User: What surface does this minibinder cover on uridine kinase from Microbacterium?

Target: MRLPSTPVTELQRALRDEVRAQFPAGRVVVAVDGDDTAAFADGLAEVFRESGVAVFRARIANFQLPRAERAGATGAARYNTATLARVLIDPFRDAAHTSATTGFQLAAFDAERDMPVGSRWVTGPASATLVIDGPDLFDDRLVRLWDWRIRLVTGESVGISQTPDAVVDVTDPAEPKQVG

Starting binder: DEMPVIKSSDFKGFNDEQLDEALEQLNEFLAAVDAGGDPDEAAEAVLEAFKEEVELSEEQERQFEAFLAKLKAYFQ

The predicted pose of the binder on its target:
């Protein structure tokens, strides 16, 4: 299903086109960093699907540590980065070098039930995109896991420390603007 | 313990059909356990179904059983 042409979808299509130009084949991980990222990342994943790209969608929230280990933790300290790398990022990237023989899992933890989950092992073609979203993705614990980095910002919060490949101002979510 | 990951070294000598079926059966195990099923019963059922769907050598059967045992242990 093609998404309607809106300011949001046109910007997402432009970002998709930049990623595809830089990574025309293989497995690529696109991170959407910010405070309220799910809708933007969902739409971004969908515009990749429109162009026939195999797309997988993950959320950093599904890679959290157990509640007891998260107590008092802030930022990226809440995340089980070892598990994220082991069950998702590493096998996703490894399959780019072989046929789709290595399965990966899009979630590892159910924060509501405070339990690990055995998510379905999925595979994909040699060329595929993984879109992952959430806060604190550019922390040193995580930043090296991403191939293309989008930061969502509001108003005058645009920072000088520029690890992202794109910065999008979403102060008005219906009219996002790429500002870097 | 850690959730097992699937590596090509776990299934040496499997062709694409055998690997696809192995993955499907491992996912059936996960679905059964997620639904509250007994891991021992789920493991037995998927092993039996796997052997019926594809031809396996004795070594291939042992490899699948070894991985399935690690997976079962994680959920017990």
């Amino acid at each position: 299903m093609r998404l309607p042409s809106t300011p949001v979808t046109e910007l997402q299509r432009a970002l998709r086109d930049e990623v595809r130009a830089q990574f025309p084949a293989g497995r690529v991980v696109v991170a959407v960093d910010g405070d309220d990222t799910a809708a933007f990342a969902d739409g971004l994943a969908e515009v990749f699907r429109e162009s026939g790209v195999a797309v997988f969608r993950a959320r950093i929230a599904n890679f959290q540590l157990p509640r007891a280990e998260r107590a008092g933790a802030t930022g990226a300290a809440r995340y089980n980065t070892a598990t994220l790398a082991r069950v998702l990022i590493d096998p996703f990237r490894d399959a780019a070098h072989t046929s789709a023989t290595t399965g990966f899992q899009l979630a590892a933890f159910d924060a509501e039930r405070d339990m690990p989950v055995g998510s379905r092992w999925v595979t994909g073609p040699a060329s595929a995109t993984l879109v992952i979203d959430g806060p604190d993705l550019f922390d040193d614990r995580l930043v090296r896991l991403w191939d293309w980095r989008i930061r969502l910002v509001t108003g005058e919060s645009v920072g000088i420390s520029q690890t992202p490949d794109a910065v999008v101002d979403v102060t008005d979510p219906a009219e996002p603007k790429q500002v870097g | 313990d850690e959730m097992p990951v699937i590596k090509s070294s776990d299934f040496k000598g499997f062709n694409d059909e055998q690997l696809d079926e192995a993955l499907e059966q491992l996912n059936e195990f996960l679905a059964a356990v997620d639904a509250g099923g007994d891991p021992d019963e789920a493991a037995e059922a998927v092993l039996e179904a796997f052997k019926e769907e594809v031809e396996l050598s004795e070594e291939q059967e042992r490899q699948f059983e070894a991985f399935l045992a690690k997976l079962k242990a994680y959920f017990q």

Expert: It covers a helical patch and neighboring loops. The binder's N-terminal loop lies against target R86 and V87, while its first and third helices gather around target W121. All structures and outcomes here are predictions, with no binding measurements behind them.

User: After M to P at position 3 and L to H at position 26, how well does it bind?

Expert: Probably far less well, with no reliable placement on the target. Binder M3 originally hydrogen-bonds to target R86 through its backbone and touches Q105 and W121. Binder L26 also meets W121. This mutant cannot separate the two effects, and the start remains the working design.

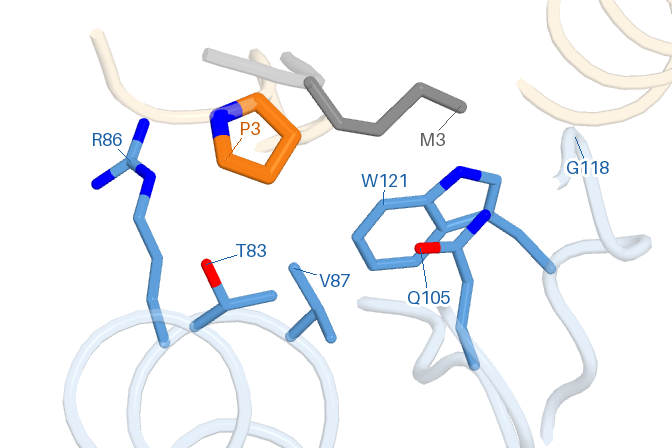
M to P at position 3 appears near target R86, Q105 and W121, with the old side chain gray, the new orange and target residues blue. The close-ups each come from a single predicted structure, whose polar contacts are dashed; the text follows the consensus of the predictions, so the two can differ.

User: Would M to L at position 3, I to F at 6 and K to A at 7 improve it?

Expert: Probably, yes, and this becomes the working design. Binder L3 keeps the bond to target R86 but trades Q105 and W121 for V87. Binder F6 retains target W121 and adds a backbone hydrogen bond with G103, perhaps securing the loop. Binder A7 grazes target T101 and T102, and binder F75 gains target P116. No substitution can be credited alone.

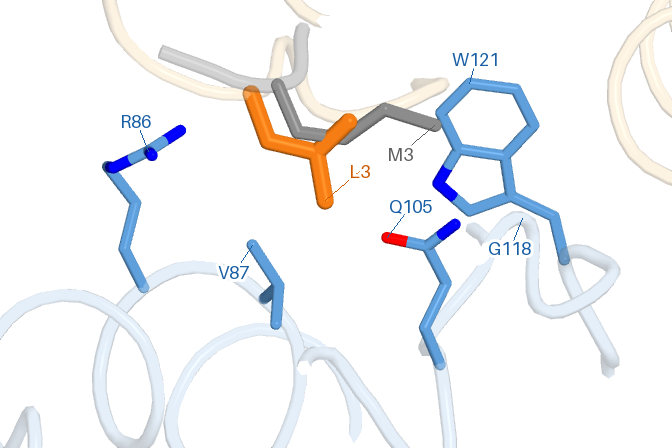
M to L at position 3 appears near target R86 and V87.

User: Do F to E at position 6, A to S at 7 and L to P at 30 weaken or strengthen association?

Expert: They are predicted to weaken it greatly, leaving the arrangement uncertain. Binder F6 and L30 both rest on target W121. Charge beside that ring and proline within a helix are each plausible causes.

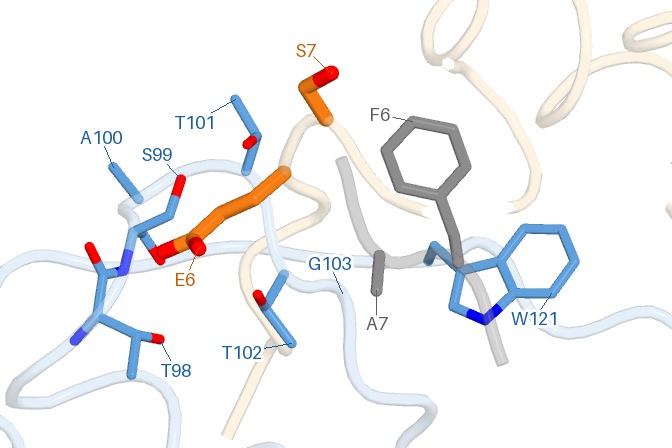
F to E at position 6 and A to S at 7 are overlaid on the earlier pose near target T101, G103 and W121.

User: True or false: E to M at position 2, L to Q at 23 and L to Y at 71 would favor binding.

Expert: False; they are expected to disfavor it strongly, and no dependable complex emerges. The mutant removes binder E2's salt bridge with target R86 and makes two of the binder's neighbors of target W121 more polar. Any of these could matter.

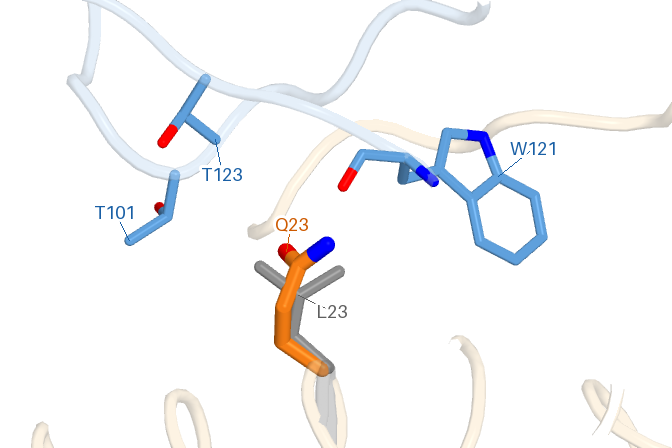
L to Q at position 23 is overlaid on the earlier pose near target W121.

User: Is binding impaired by L to P at position 3 and D to E at 34?

Expert: Not at all; predicted binding is greatly enhanced, making this the working design. Binder P3 keeps the backbone bond and nestles against target R86 and V87, although binder V5 loses V87. Where binder D34 only brushed target V117 and G118, the longer E34 forms a salt bridge with R113 and a hydrogen bond to G118's backbone. Extra reach and a stiffer loop may both contribute.

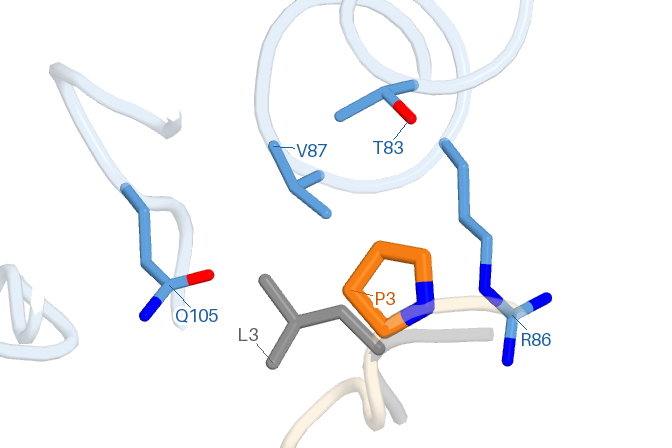
L to P at position 3 appears near target R86 and V87.

User: How well does it bind after E to Y at position 2, S to Y at 8 and N to Y at 27?

Expert: Probably far less well, and in a different pose. Binder position 2 loses its salt bridge. Position 8 trades hydrogen bonds with target T101 for G103 and Q105, and position 27 shifts from target R120 and W121 to G118. The bulky rings may not fit the earlier arrangement.

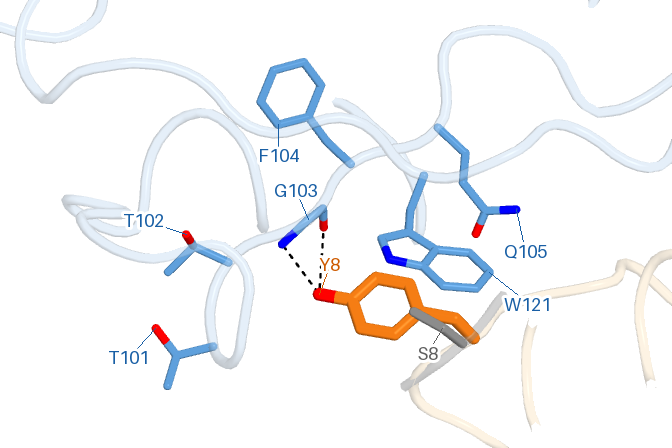
S to Y at position 8 appears near target T101, G103 and W121, with the old binder overlaid on the new pose.

User: Would L to H at position 26 alone make it better?

Expert: Probably not; it looks far worse, with no convincing docking. Polar histidine seems a poor replacement for leucine against target W121. This substitution may also account for the first mutant's result.

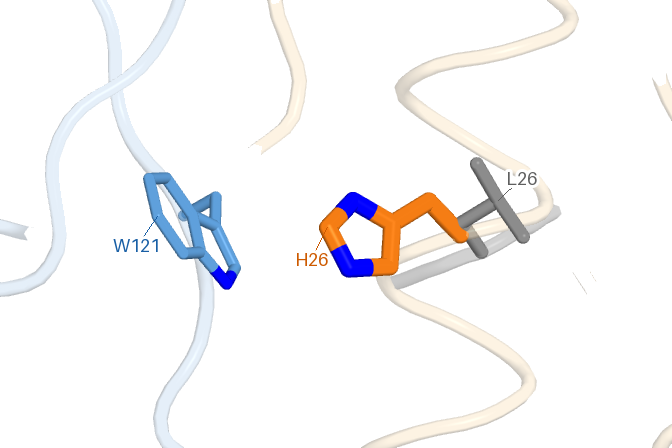
L to H at position 26 appears beside target W121.

User: Does L to A at position 19 weaken or strengthen association?

Expert: It weakens the modelled association sharply. Contacts do not explain this, since neither side chain steadily touches the target here. Leucine may support the binder's own fold.

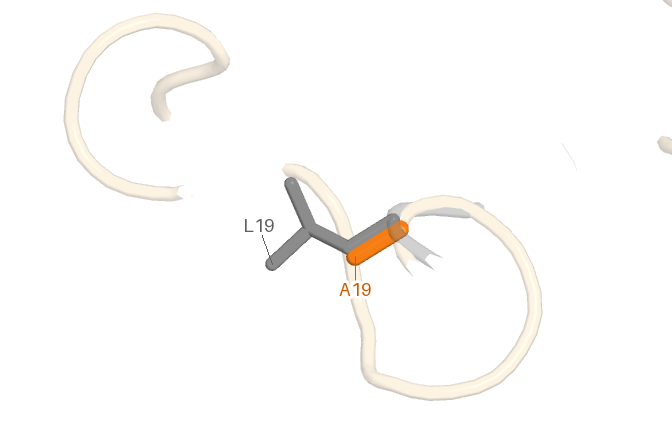
L to A at position 19 appears with no target residue close enough to draw.

User: True or false: P to R at position 4 and F to Y at 75 would favor binding.

Expert: False; they would likely disfavor it. Binder R4 engages target Q105, A108 and W121, where proline made only glancing contact. Binder Y75 keeps its packing and adds a hydrogen bond to target V117's backbone. However, binder E2 and P3 lose their salt bridge and backbone bond to target R86, which may outweigh those gains.

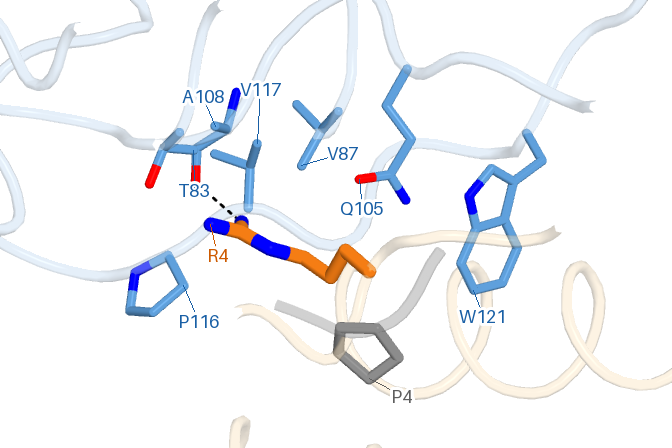
P to R at position 4 appears near target Q105, A108 and W121.

User: Is binding impaired by V to Y at position 5, L to W at 26 and E to K at 34?

Expert: Yes, it is predicted to be impaired, and the pose changes. Binder position 5 leaves target R86 for A100 and the stretch from T123 to P125. Position 26 leaves target W121 for T101 and T123. Binder K34 has no stable partner, consistent with a positive charge being unsuited to target R113.

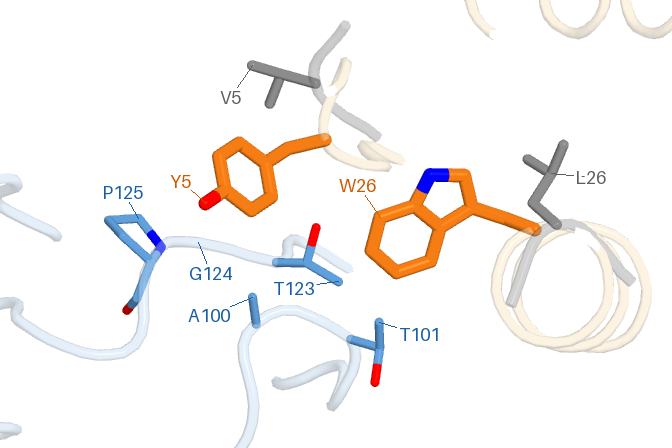
V to Y at position 5 and L to W at 26 appear near target A100, T101 and T123, with the old binder overlaid on the new pose.

User: After N to D at position 27, how well does it bind?

Expert: Probably far less well, and its placement becomes unclear. Binder N27 lies against target R120 and hydrogen-bonds to W121's backbone. Aspartate has a similar shape but lacks the amide donor that this bond may need.

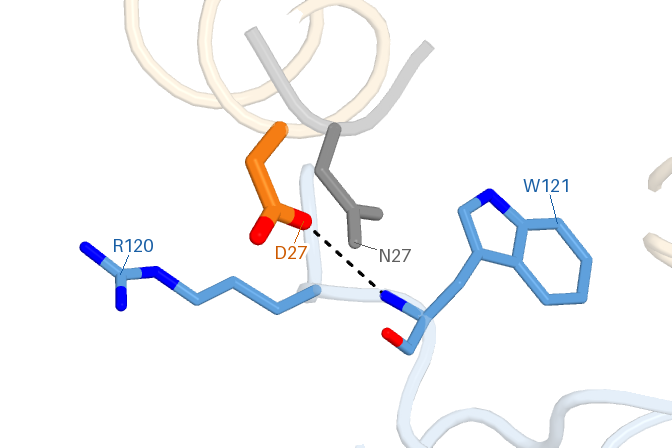
N to D at position 27 appears near target R120 and W121.

User: Would E to L at position 2, L to I at 23 and L to V at 30 improve it?

Expert: Probably not; it looks far worse, without a trustworthy pose. The charge pairing with target R86 goes, and two leucines beside target W121 become beta-branched residues, which may fit less well and are less favorable in helices.

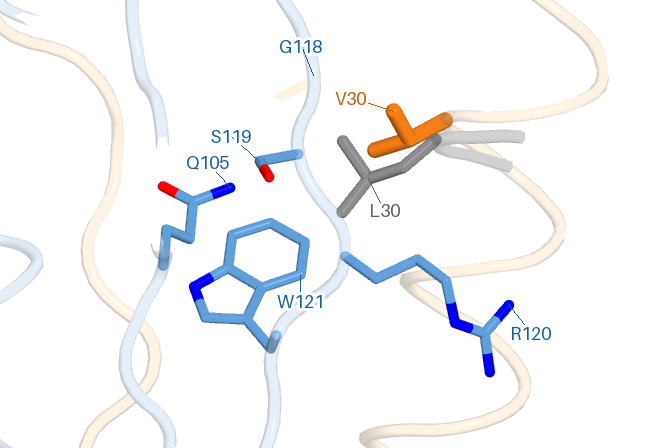
L to V at position 30 is shown near target G118, R120 and W121.

User: Do E to Q at position 2, V to F at 5 and L to D at 30 weaken or strengthen association?

Expert: They are expected to weaken it severely, with no well-defined complex. Beside target R86, the binder loses a charge and gains bulk. Aspartate also puts charge where binder L30 covers target G118, R120 and W121. Their separate effects are unknown.

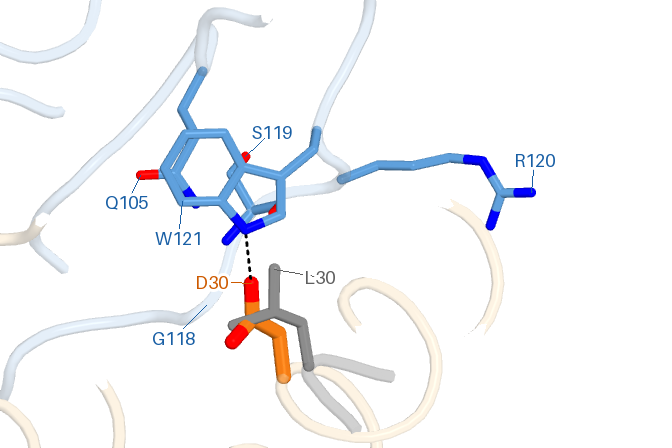
L to D at position 30 appears near target G118, R120 and W121.

User: True or false: F to Q at position 6 would favor binding.

Expert: False; predicted binding falls steeply, and the docking is unresolved. Glutamine could still offer a backbone bond to target G103, so the likelier problem is lost nonpolar contact with W121, which both isoleucine and phenylalanine provide.

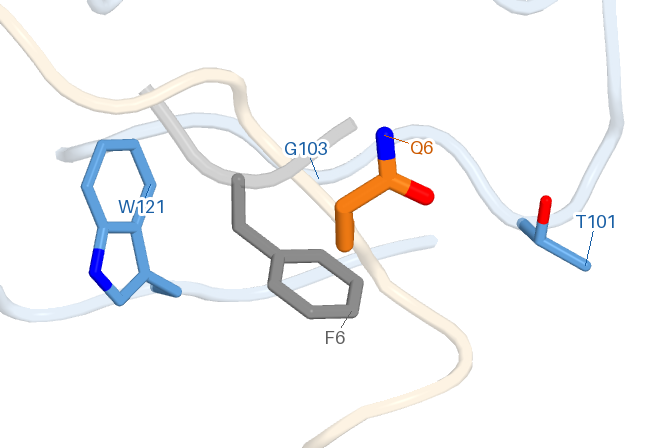
F to Q at position 6 appears near target G103 and W121.

User: Is binding impaired by F to K at position 75?

Expert: Yes, badly, according to the prediction. Binder F75 lies across target P116, V117 and G118, whereas lysine only skims the last two. Binder L30 also loses target R120. A broad ring seems to suit this loop better than a flexible, charged chain.

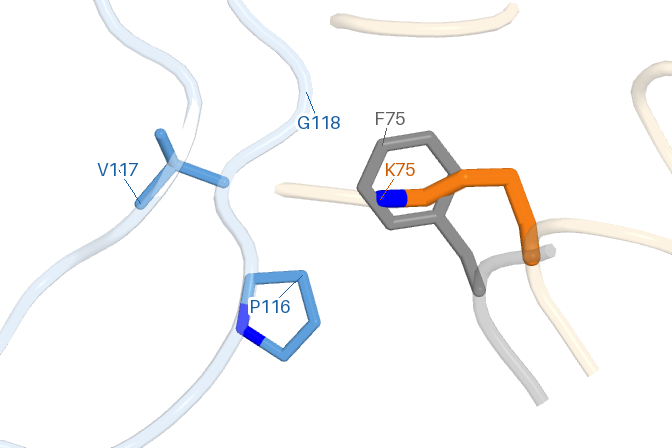
F to K at position 75 appears near target P116, V117 and G118.

User: After L to I at position 30 and F to L at 75, how well does it bind?

Expert: Probably far less well. Binder I30 keeps target G118 and W121 but loses R120, and binder L75 scarcely reaches target G118. Both remain nonpolar, suggesting that shape matters at one or both positions.

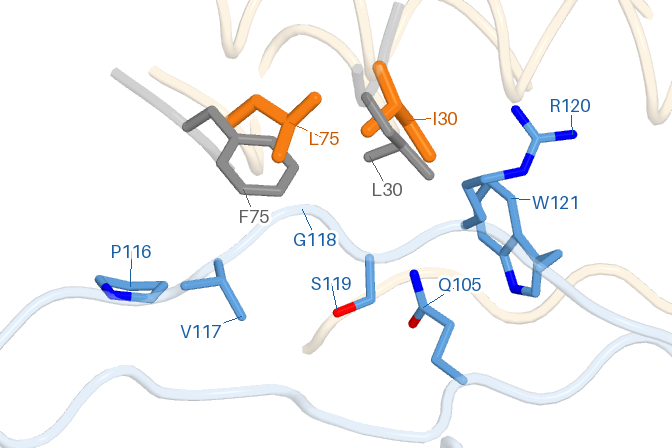
L to I at position 30 and F to L at 75 appear near target P116, G118, R120 and W121.

User: Would A to K at position 7 make it better?

Expert: Probably, yes, so the starting lysine returns to the working design. Both side chains only graze target T101 and T102, leaving the gain unexplained by contacts.

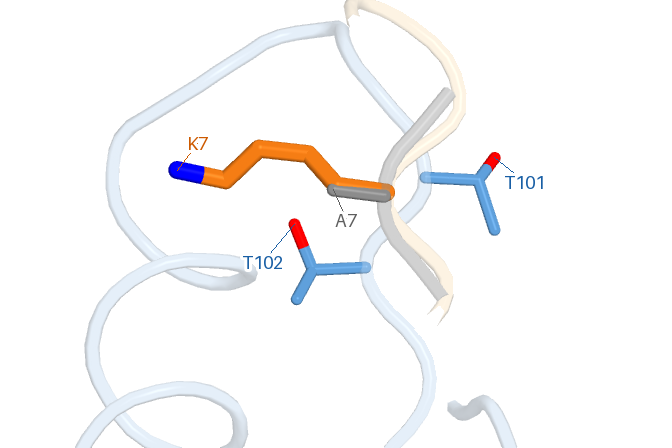
A to K at position 7 appears near target T101 and T102.

User: Which design is best overall?

Expert: This last one, predicted to bind far better than the start, with a confidently modelled interface. It carries M to P at position 3, I to F at 6 and D to E at 34.

Final binder: DEPPVFKSSDFKGFNDEQLDEALEQLNEFLAAVEAGGDPDEAAEAVLEAFKEEVELSEEQERQFEAFLAKLKAYFQ

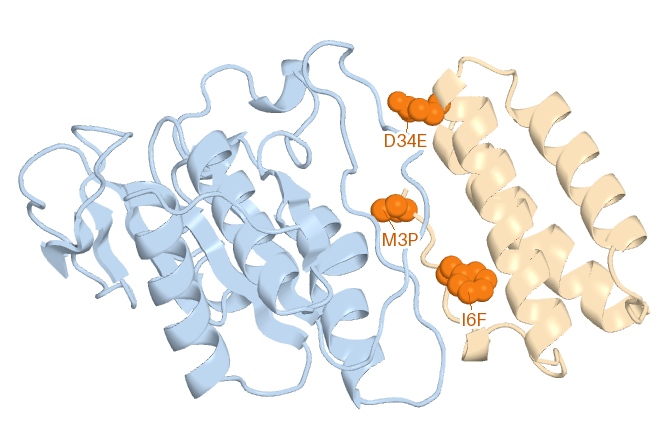
The final complex shows the target pale blue, the binder pale orange and side chains differing from the start as orange spheres.

User: What does this target want from a binder?

Expert: The predictions favor nonpolar side chains around target W121, supplied by binder F6, L23, L26, L30, F67 and L71, and an aromatic ring at binder position 75 across target P116 to G118. Binder N27 offers a neutral amide to target W121's backbone, while binder F6 and S8 pair their backbones with target G103 and T101. The favored design also sets binder E2 and P3 against target R86 and binder E34 against target R113, though these positions are only tested in combinations.

The predictions argue against polar replacements at binder positions 6 and 26, aspartate at 27, lysine at 75 and trimming L19 to alanine. They also suggest caution with beta-branched replacements for the interface leucines, and with new contacts that displace those to target R86.